The starting design is a nanobody whose three binding loops all rest on its target, C-factor from Euteleosteomorpha. Nothing here has been tested at the bench: the structures and every change in binding are computed.

Target sequence: MEVYETNVAGPFLLAKMFLPLLKKAADGNSEKHKGNTMSCRRAAIINISTLISSMEKCSETFHVAPMYAYRTSKAALNMLTCCLAEDFKTHNILVTAIHPGWVRTELGGTEAPLTTRDSVLSMVSVMSFLGNKDSGMLLDRQGNTIPW

Starting nanobody: QVQLVETGGGLVQPGGSLRLSCTASGFTLRPYDMNWVRQAPGKGLEWLSGIIGYGGSTYYADSVKGRFTISRDNAKNTLYLQMNSLQPDDTAVYFCAKPLFDYYRPFDLDALGIWGQGTQVTVSS

Backbone model:
Amino acid sequence: MEVYETNVAGPFLLAKMFLPLLKKAADGNSEKHKGNTMSCRRAAIINISTLISSMEKCSETFHVAPMYAYRTSKAALNMLTCCLAEDFKTHNILVTAIHPGWVRTELGGTEAPLTTRDSVLSMVSVMSFLGNKDSGMLLDRQGNTIPW
Amino acid sequence: QVQLVETGGGLVQPGGSLRLSCTASGFTLRPYDMNWVRQAPGKGLEWLSGIIGYGGSTYYADSVKGRFTISRDNAKNTLYLQMNSLQPDDTAVYFCAKPLFDYYRPFDLDALGIWGQGTQVTVSS
Repeated sequence: MEVYETNVAGPFLLAKMFLPLLKKAADGNSEKHKGNTMSCRRAAIINISTLISSMEKCSETFHVAPMYAYRTSKAALNMLTCCLAEDFKTHNILVTAIHPGWVRTELGGTEAPLTTRDSVLSMVSVMSFLGNKDSGMLLDRQGNTIPW
Repeated sequence: QVQLVETGGGLVQPGGSLRLSCTASGFTLRPYDMNWVRQAPGKGLEWLSGIIGYGGSTYYADSVKGRFTISRDNAKNTLYLQMNSLQPDDTAVYFCAKPLFDYYRPFDLDALGIWGQGTQVTVSS
């Protein structure tokens, strides 16, 4: 259950706690941003998800990383991302999930080819171009849409 | 139209150098993990080098490490491979390639979906 608390309950509670501040940011930046435009410079929630949470990609990824609890918890995070995107849409708050790649961390292990620096720079760069079409979506660190 | 076009191949003597260029049209190179791959006569594809899109870190196969340098010029939308100390075993058709999307590993040959036509490099006396 710890995985679900971390990957689902935590992000949901944080979104609820910070919603008033996100609304202030979205309204306070309205002079810099036209109308219903969404961006990370205005107000955004970015959830860290994973390629292996994609149901469409499951048969391609399963044998490399079966990880049942991780996969299912991140798929739930993807659904949460979709729900929050729809709920916060009227407040012009961008809500997107990003896959950071297979990164050298405790979870990724020493065999992971991507450094944390490459992953962070990639995600920050993708975040700088996010807009309305990306809200409620799962993206990779190259800016491609990953199917649910 | 999404396209990659390699140039700069040719005949070179052992120990010589060549610089390959790969120009993209129809898309911007910068986000993508770009790759150089070669195919020697009668052999399979060999991945040589890659550059992480936004991160910019460079990676090399052991067979070319120290001799080849991958780089890109985002303003010119062009990927480069500087090849030094060329030997007859480096004779091959050289391709640049773009992944369709991020698989679990960068630089996975199976993930590469957009390929150039290739440029011939021949190292011979």

Residues are numbered sequentially along each chain, not by an antibody scheme. In CDR1, Pro31 and Tyr32 lie against target Gln142, and Asp33 forms a salt bridge with target Arg141. In CDR2, Ile52, Ser57 and Tyr59 gather around target Asp118, while Tyr54 lies farther along the same helix. CDR3 adds another salt bridge to Arg141 through Asp102, and also touches target Lys57, Val64, Trp102 and Pro113. Each step is compared with the reference, the best design so far, which at first is this one.

The first step combines leucine in place of Tyr32, valine in place of Tyr103 and tyrosine in place of Pro106. Predicted affinity decreases sharply. The variant has no reliable pose, so we cannot see what becomes of the contacts with target Gln142 and Pro113, or blame any one swap.

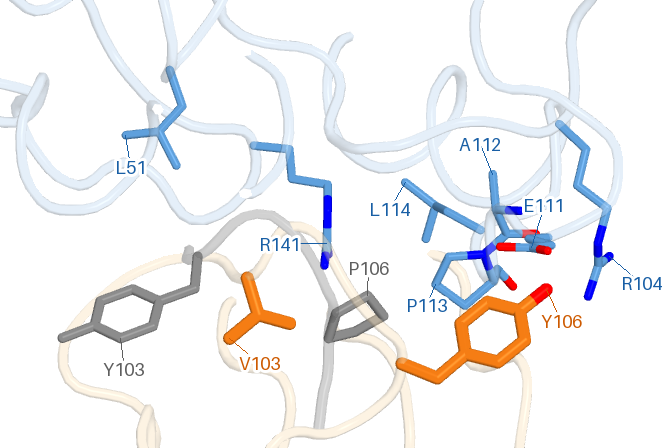
Tyrosine in place of Pro106 and valine in place of Tyr103, overlaid on the earlier pose, with old side chains gray, new ones orange and target residues, including Leu51 and Pro113, blue. Dashes in these pictures mark polar contacts in a single prediction; the text follows the consensus of the predictions, so the two can differ.

Next comes threonine in place of Tyr32, and the predicted effect is strongly negative. No convincing complex emerges. Threonine is much shorter than tyrosine, so it may be unable to replace the ring's contact with target Gln142.

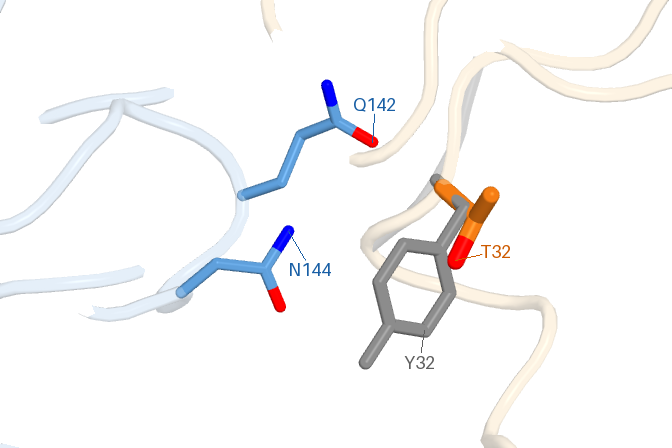
Threonine in place of Tyr32, beside target Gln142 and Asn144.

With leucine in place of Tyr32, asparagine in place of Tyr59 and glycine in place of Asp102, predicted affinity decreases steeply. In the reference, Tyr59 hydrogen-bonds to target Asp118 and the backbone of Pro113, and Asp102 pairs with target Arg141. Glycine cannot make that salt bridge, but with three swaps and an uncertain pose, the cause stays open.

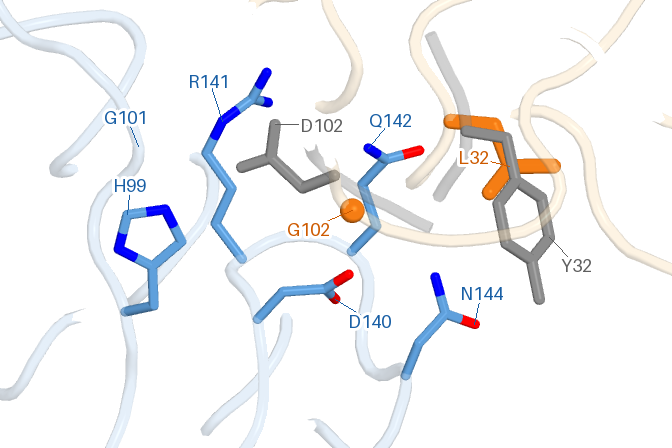
Glycine in place of Asp102 and leucine in place of Tyr32, near target His99, Arg141 and Gln142.

Phenylalanine in place of Pro106 leaves predicted affinity about the same. The new residue keeps the contact with target Pro113 and adds a hydrogen bond between its backbone and that of target Glu111. Elsewhere, bonds to target Asn144 and His99 appear while those to Gln142 and Asp140 vanish, so gains and losses may cancel. The starting design remains the reference.

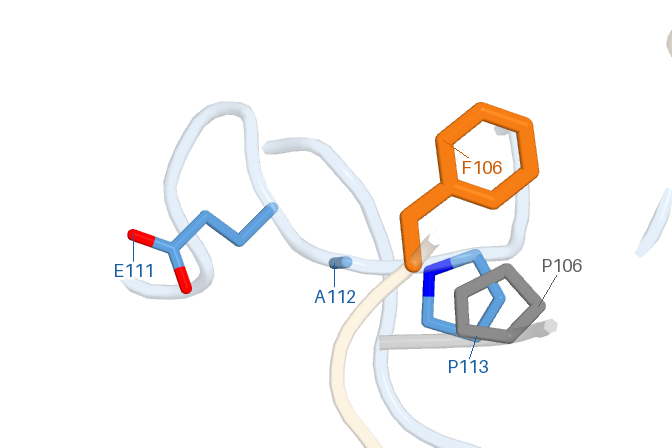
Phenylalanine in place of Pro106, near target Glu111 and Pro113, with the old binder overlaid on the new pose.

Glutamine in place of Ser57 has a large negative predicted effect. Serine's hydroxyl hydrogen-bonds to target Asp118, whereas the variant cannot be placed with confidence. Glutamine can donate hydrogen bonds too, so its extra length is a plausible problem.

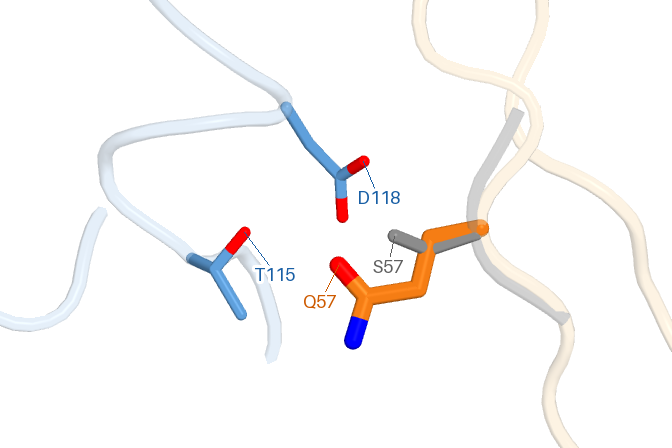
Glutamine in place of Ser57, overlaid on the earlier pose beside target Thr115 and Asp118.

The following step puts phenylalanine in place of Arg105, and predicted affinity decreases greatly. Arginine lies against target Trp102, and its long, positively charged side chain may suit that ring in a way phenylalanine does not. There is no trustworthy pose to check this against.

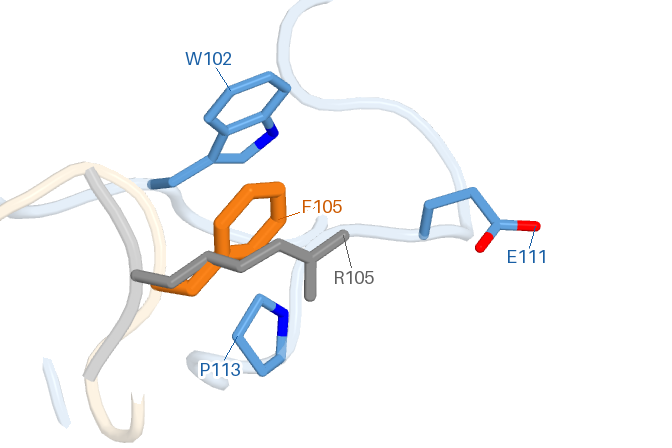
Phenylalanine in place of Arg105, with target Trp102, Glu111 and Pro113.

With glutamate in place of Gly56, phenylalanine in place of Tyr103 and phenylalanine in place of Pro106, predicted affinity increases. Where Gly56 only grazes target Asp118, Glu56 makes a backbone hydrogen bond to it, touches target Leu121 and forms a salt bridge with target Arg117. Where Tyr103 only brushes target Leu51 and Glu60, Phe103 settles among target Leu51, Ile52, Val64 and Trp102. Both charge pairing and hydrophobic burial could contribute, though this step cannot separate them. All three swaps enter the new reference.

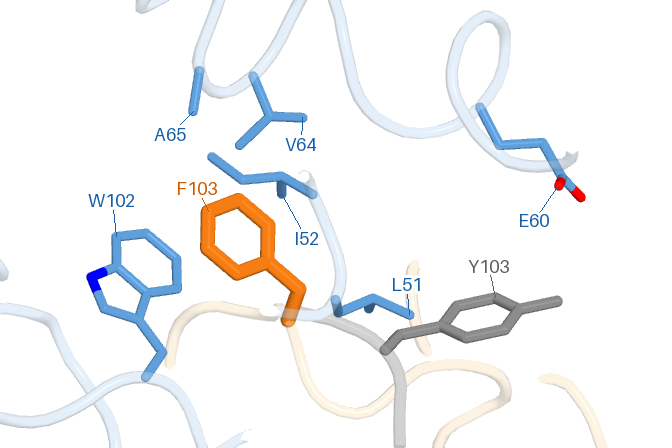
Phenylalanine in place of Tyr103, among target Leu51, Ile52, Val64 and Trp102.

The next variant has glycine in place of Glu56, asparagine in place of Phe101 and tyrosine in place of Phe103. The predicted effect is strongly negative. Position 56 loses its hold on the target, including the salt bridge, and Asn101 keeps contact with target Leu51 but not Glu60. Tyr103 does sit in the hydrophobic patch here, so filling that patch is apparently not enough by itself.

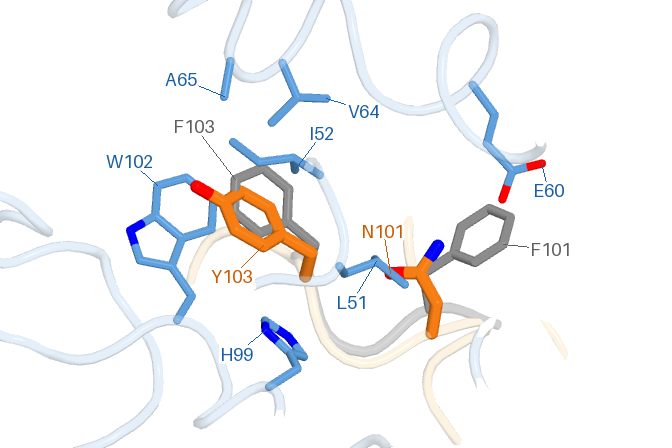
Tyrosine in place of Phe103 and asparagine in place of Phe101, near target Leu51, Glu60, Val64 and Trp102.

Tyrosine in place of Phe103, on its own, decreases predicted affinity. The ring gives up target Ile52, Val64 and Trp102 and merely skims Leu51 and Glu60. This isolates a benefit of phenylalanine, probably because tyrosine's hydroxyl is costly to bury among nonpolar side chains. The loss is smaller than in the previous step, suggesting that Glu56, Phe101 or both also matter.

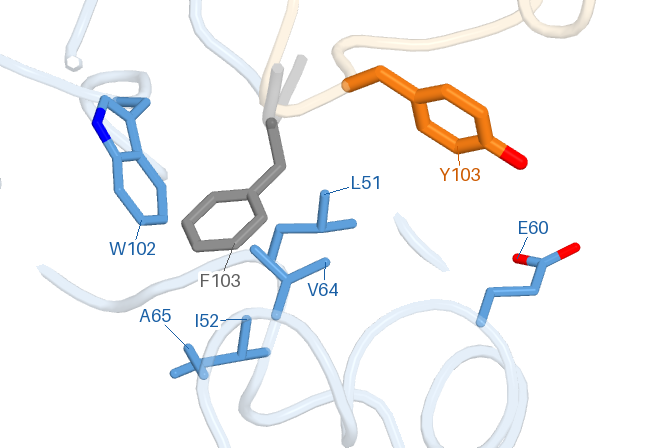
Tyrosine in place of Phe103, with target Leu51, Ile52, Glu60, Val64 and Trp102.

For isoleucine in place of Thr58, the predicted effect is positive. Neither residue makes a lasting contact with the target, and the only gain is that binder Phe106 now leans on target Glu111. The contacts do not really explain the result, but Ile58 joins the reference.

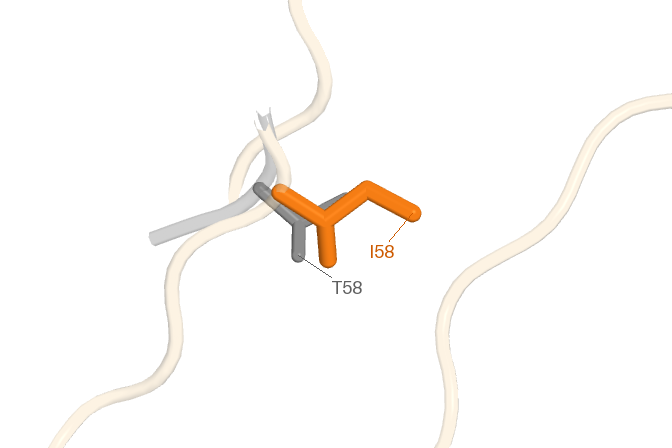
Isoleucine in place of Thr58, with no target residue near enough to draw.

Predicted affinity increases with arginine in place of Phe107. This position also has no consistent target contact, before or after. Its neighbours shift: Phe103 trades target Thr61 for Ala65, and Arg105 takes over from Phe106 against target Glu111. Binder Tyr59 also loses some contact with target Arg104. An indirect effect on the loop's shape is possible, though unproven. Arg107 is carried forward.

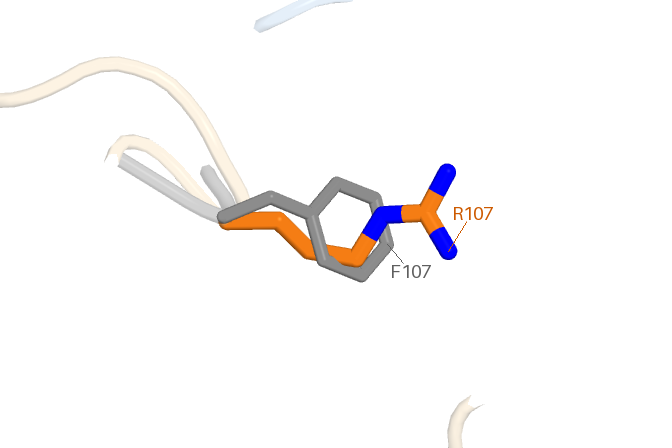
Arginine in place of Phe107, with no target residue close enough to show.

Valine in place of Phe103 has a negative predicted effect. The ring spans target Ile52, Val64, Ala65 and Trp102, while valine reaches only Leu51. It seems this position needs size as well as a nonpolar surface.

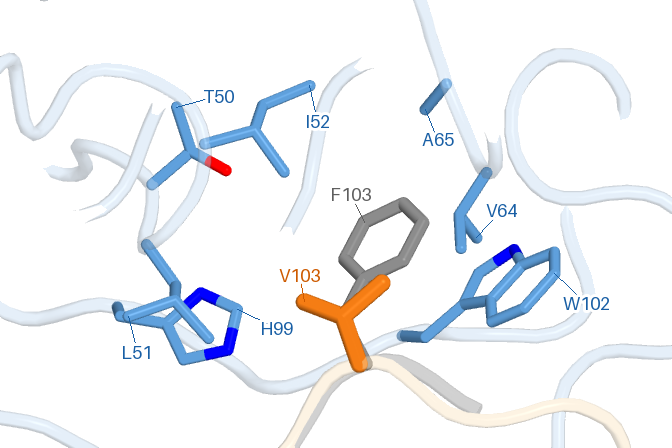
Valine in place of Phe103, near target Leu51, Ile52, Val64 and Trp102.

Another step brings tyrosine in place of Ser57, methionine in place of Phe103 and methionine in place of Tyr104. Predicted affinity decreases sharply, and no dependable pose results. The swaps put bulk beside target Asp118 and remove the rings that meet the hydrophobic patch and target Pro113. Any of these could be responsible.

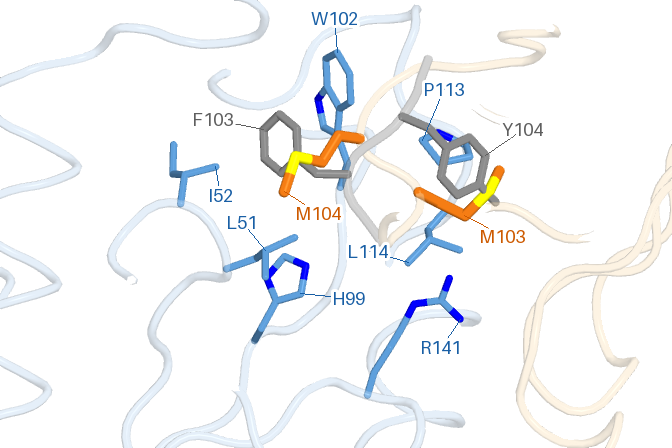
Methionine in place of both Tyr104 and Phe103, overlaid on the earlier pose near target Ile52, Trp102 and Pro113.

With asparagine in place of Ser57, the predicted effect is negative. Asparagine still hydrogen-bonds to target Asp118 and even adds a bond to target Thr115, but the backbone hydrogen bond to Asp118 is gone. As with glutamine, the likely lesson is that serine's compact geometry matters more here than extra polar groups.

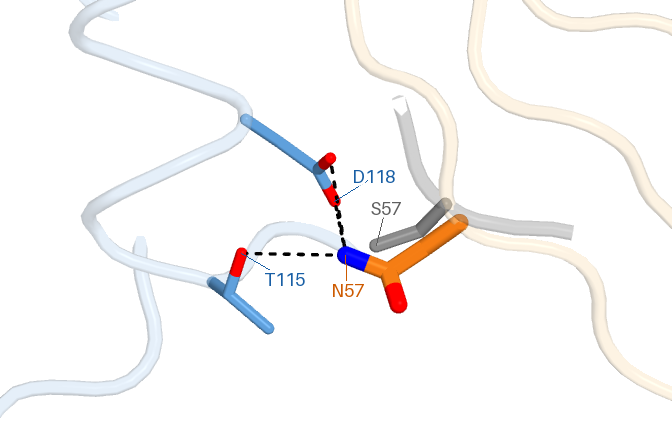
Asparagine in place of Ser57, beside target Thr115 and Asp118.

Threonine in place of Pro31, lysine in place of Phe101 and tyrosine in place of Phe103 together decrease predicted affinity by a wide margin. Thr31 hardly reaches target Gln142, and Tyr103 leaves the hydrophobic patch. Lys101 might be expected to pair with target Glu60, which Phe101 touches, yet it finds no stable partner. The individual costs cannot be separated.

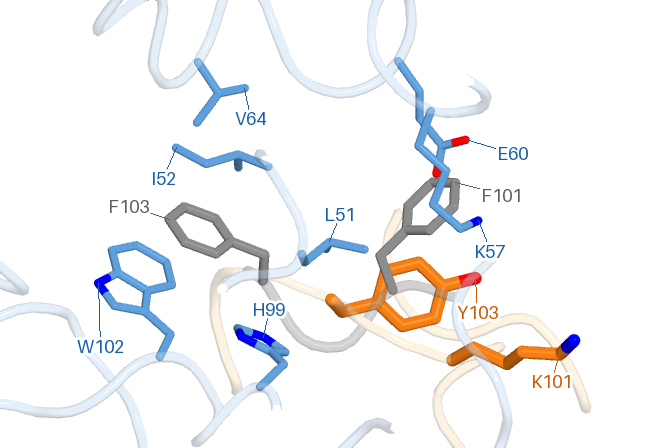
Tyrosine in place of Phe103 and lysine in place of Phe101, near target Lys57, Glu60, Val64 and Trp102.

The best design overall carries Glu56, Ile58, Phe103, Phe106 and Arg107. Its interface is confidently modelled, and its predicted affinity is far higher than that of the start.

Final nanobody: QVQLVETGGGLVQPGGSLRLSCTASGFTLRPYDMNWVRQAPGKGLEWLSGIIGYGESIYYADSVKGRFTISRDNAKNTLYLQMNSLQPDDTAVYFCAKPLFDFYRFRDLDALGIWGQGTQVTVSS

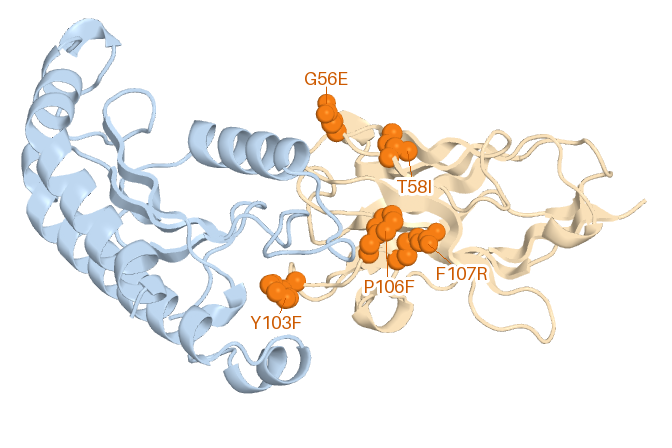
The final complex, with the target pale blue, the binder pale orange and side chains that differ from the start as orange spheres.

For this target, the predictions favor a large nonpolar ring at binder position 103, facing target Ile52, Val64, Ala65 and Trp102, and a small hydrogen-bonding serine at 57, facing target Asp118. They also favor keeping Tyr32 against target Gln142 and Asn144, and Arg105 against target Trp102. Acidic side chains meet the target's arginines in the best design, Glu56 at Arg117 and both Asp33 and Asp102 at Arg141, although none is tested alone. Binder Tyr54 on the target helix and Phe101 beside target Glu60 extend the aromatic surface, while Phe106 looks neutral by itself. Ile58 and Arg107 raise predicted affinity without steady contacts of their own.

The predictions disfavor tyrosine or valine at 103, larger side chains at 57, threonine at 32 and phenylalanine at 105. Every variant that replaces the ring at 101 with a polar side chain also fares poorly, though always alongside other swaps.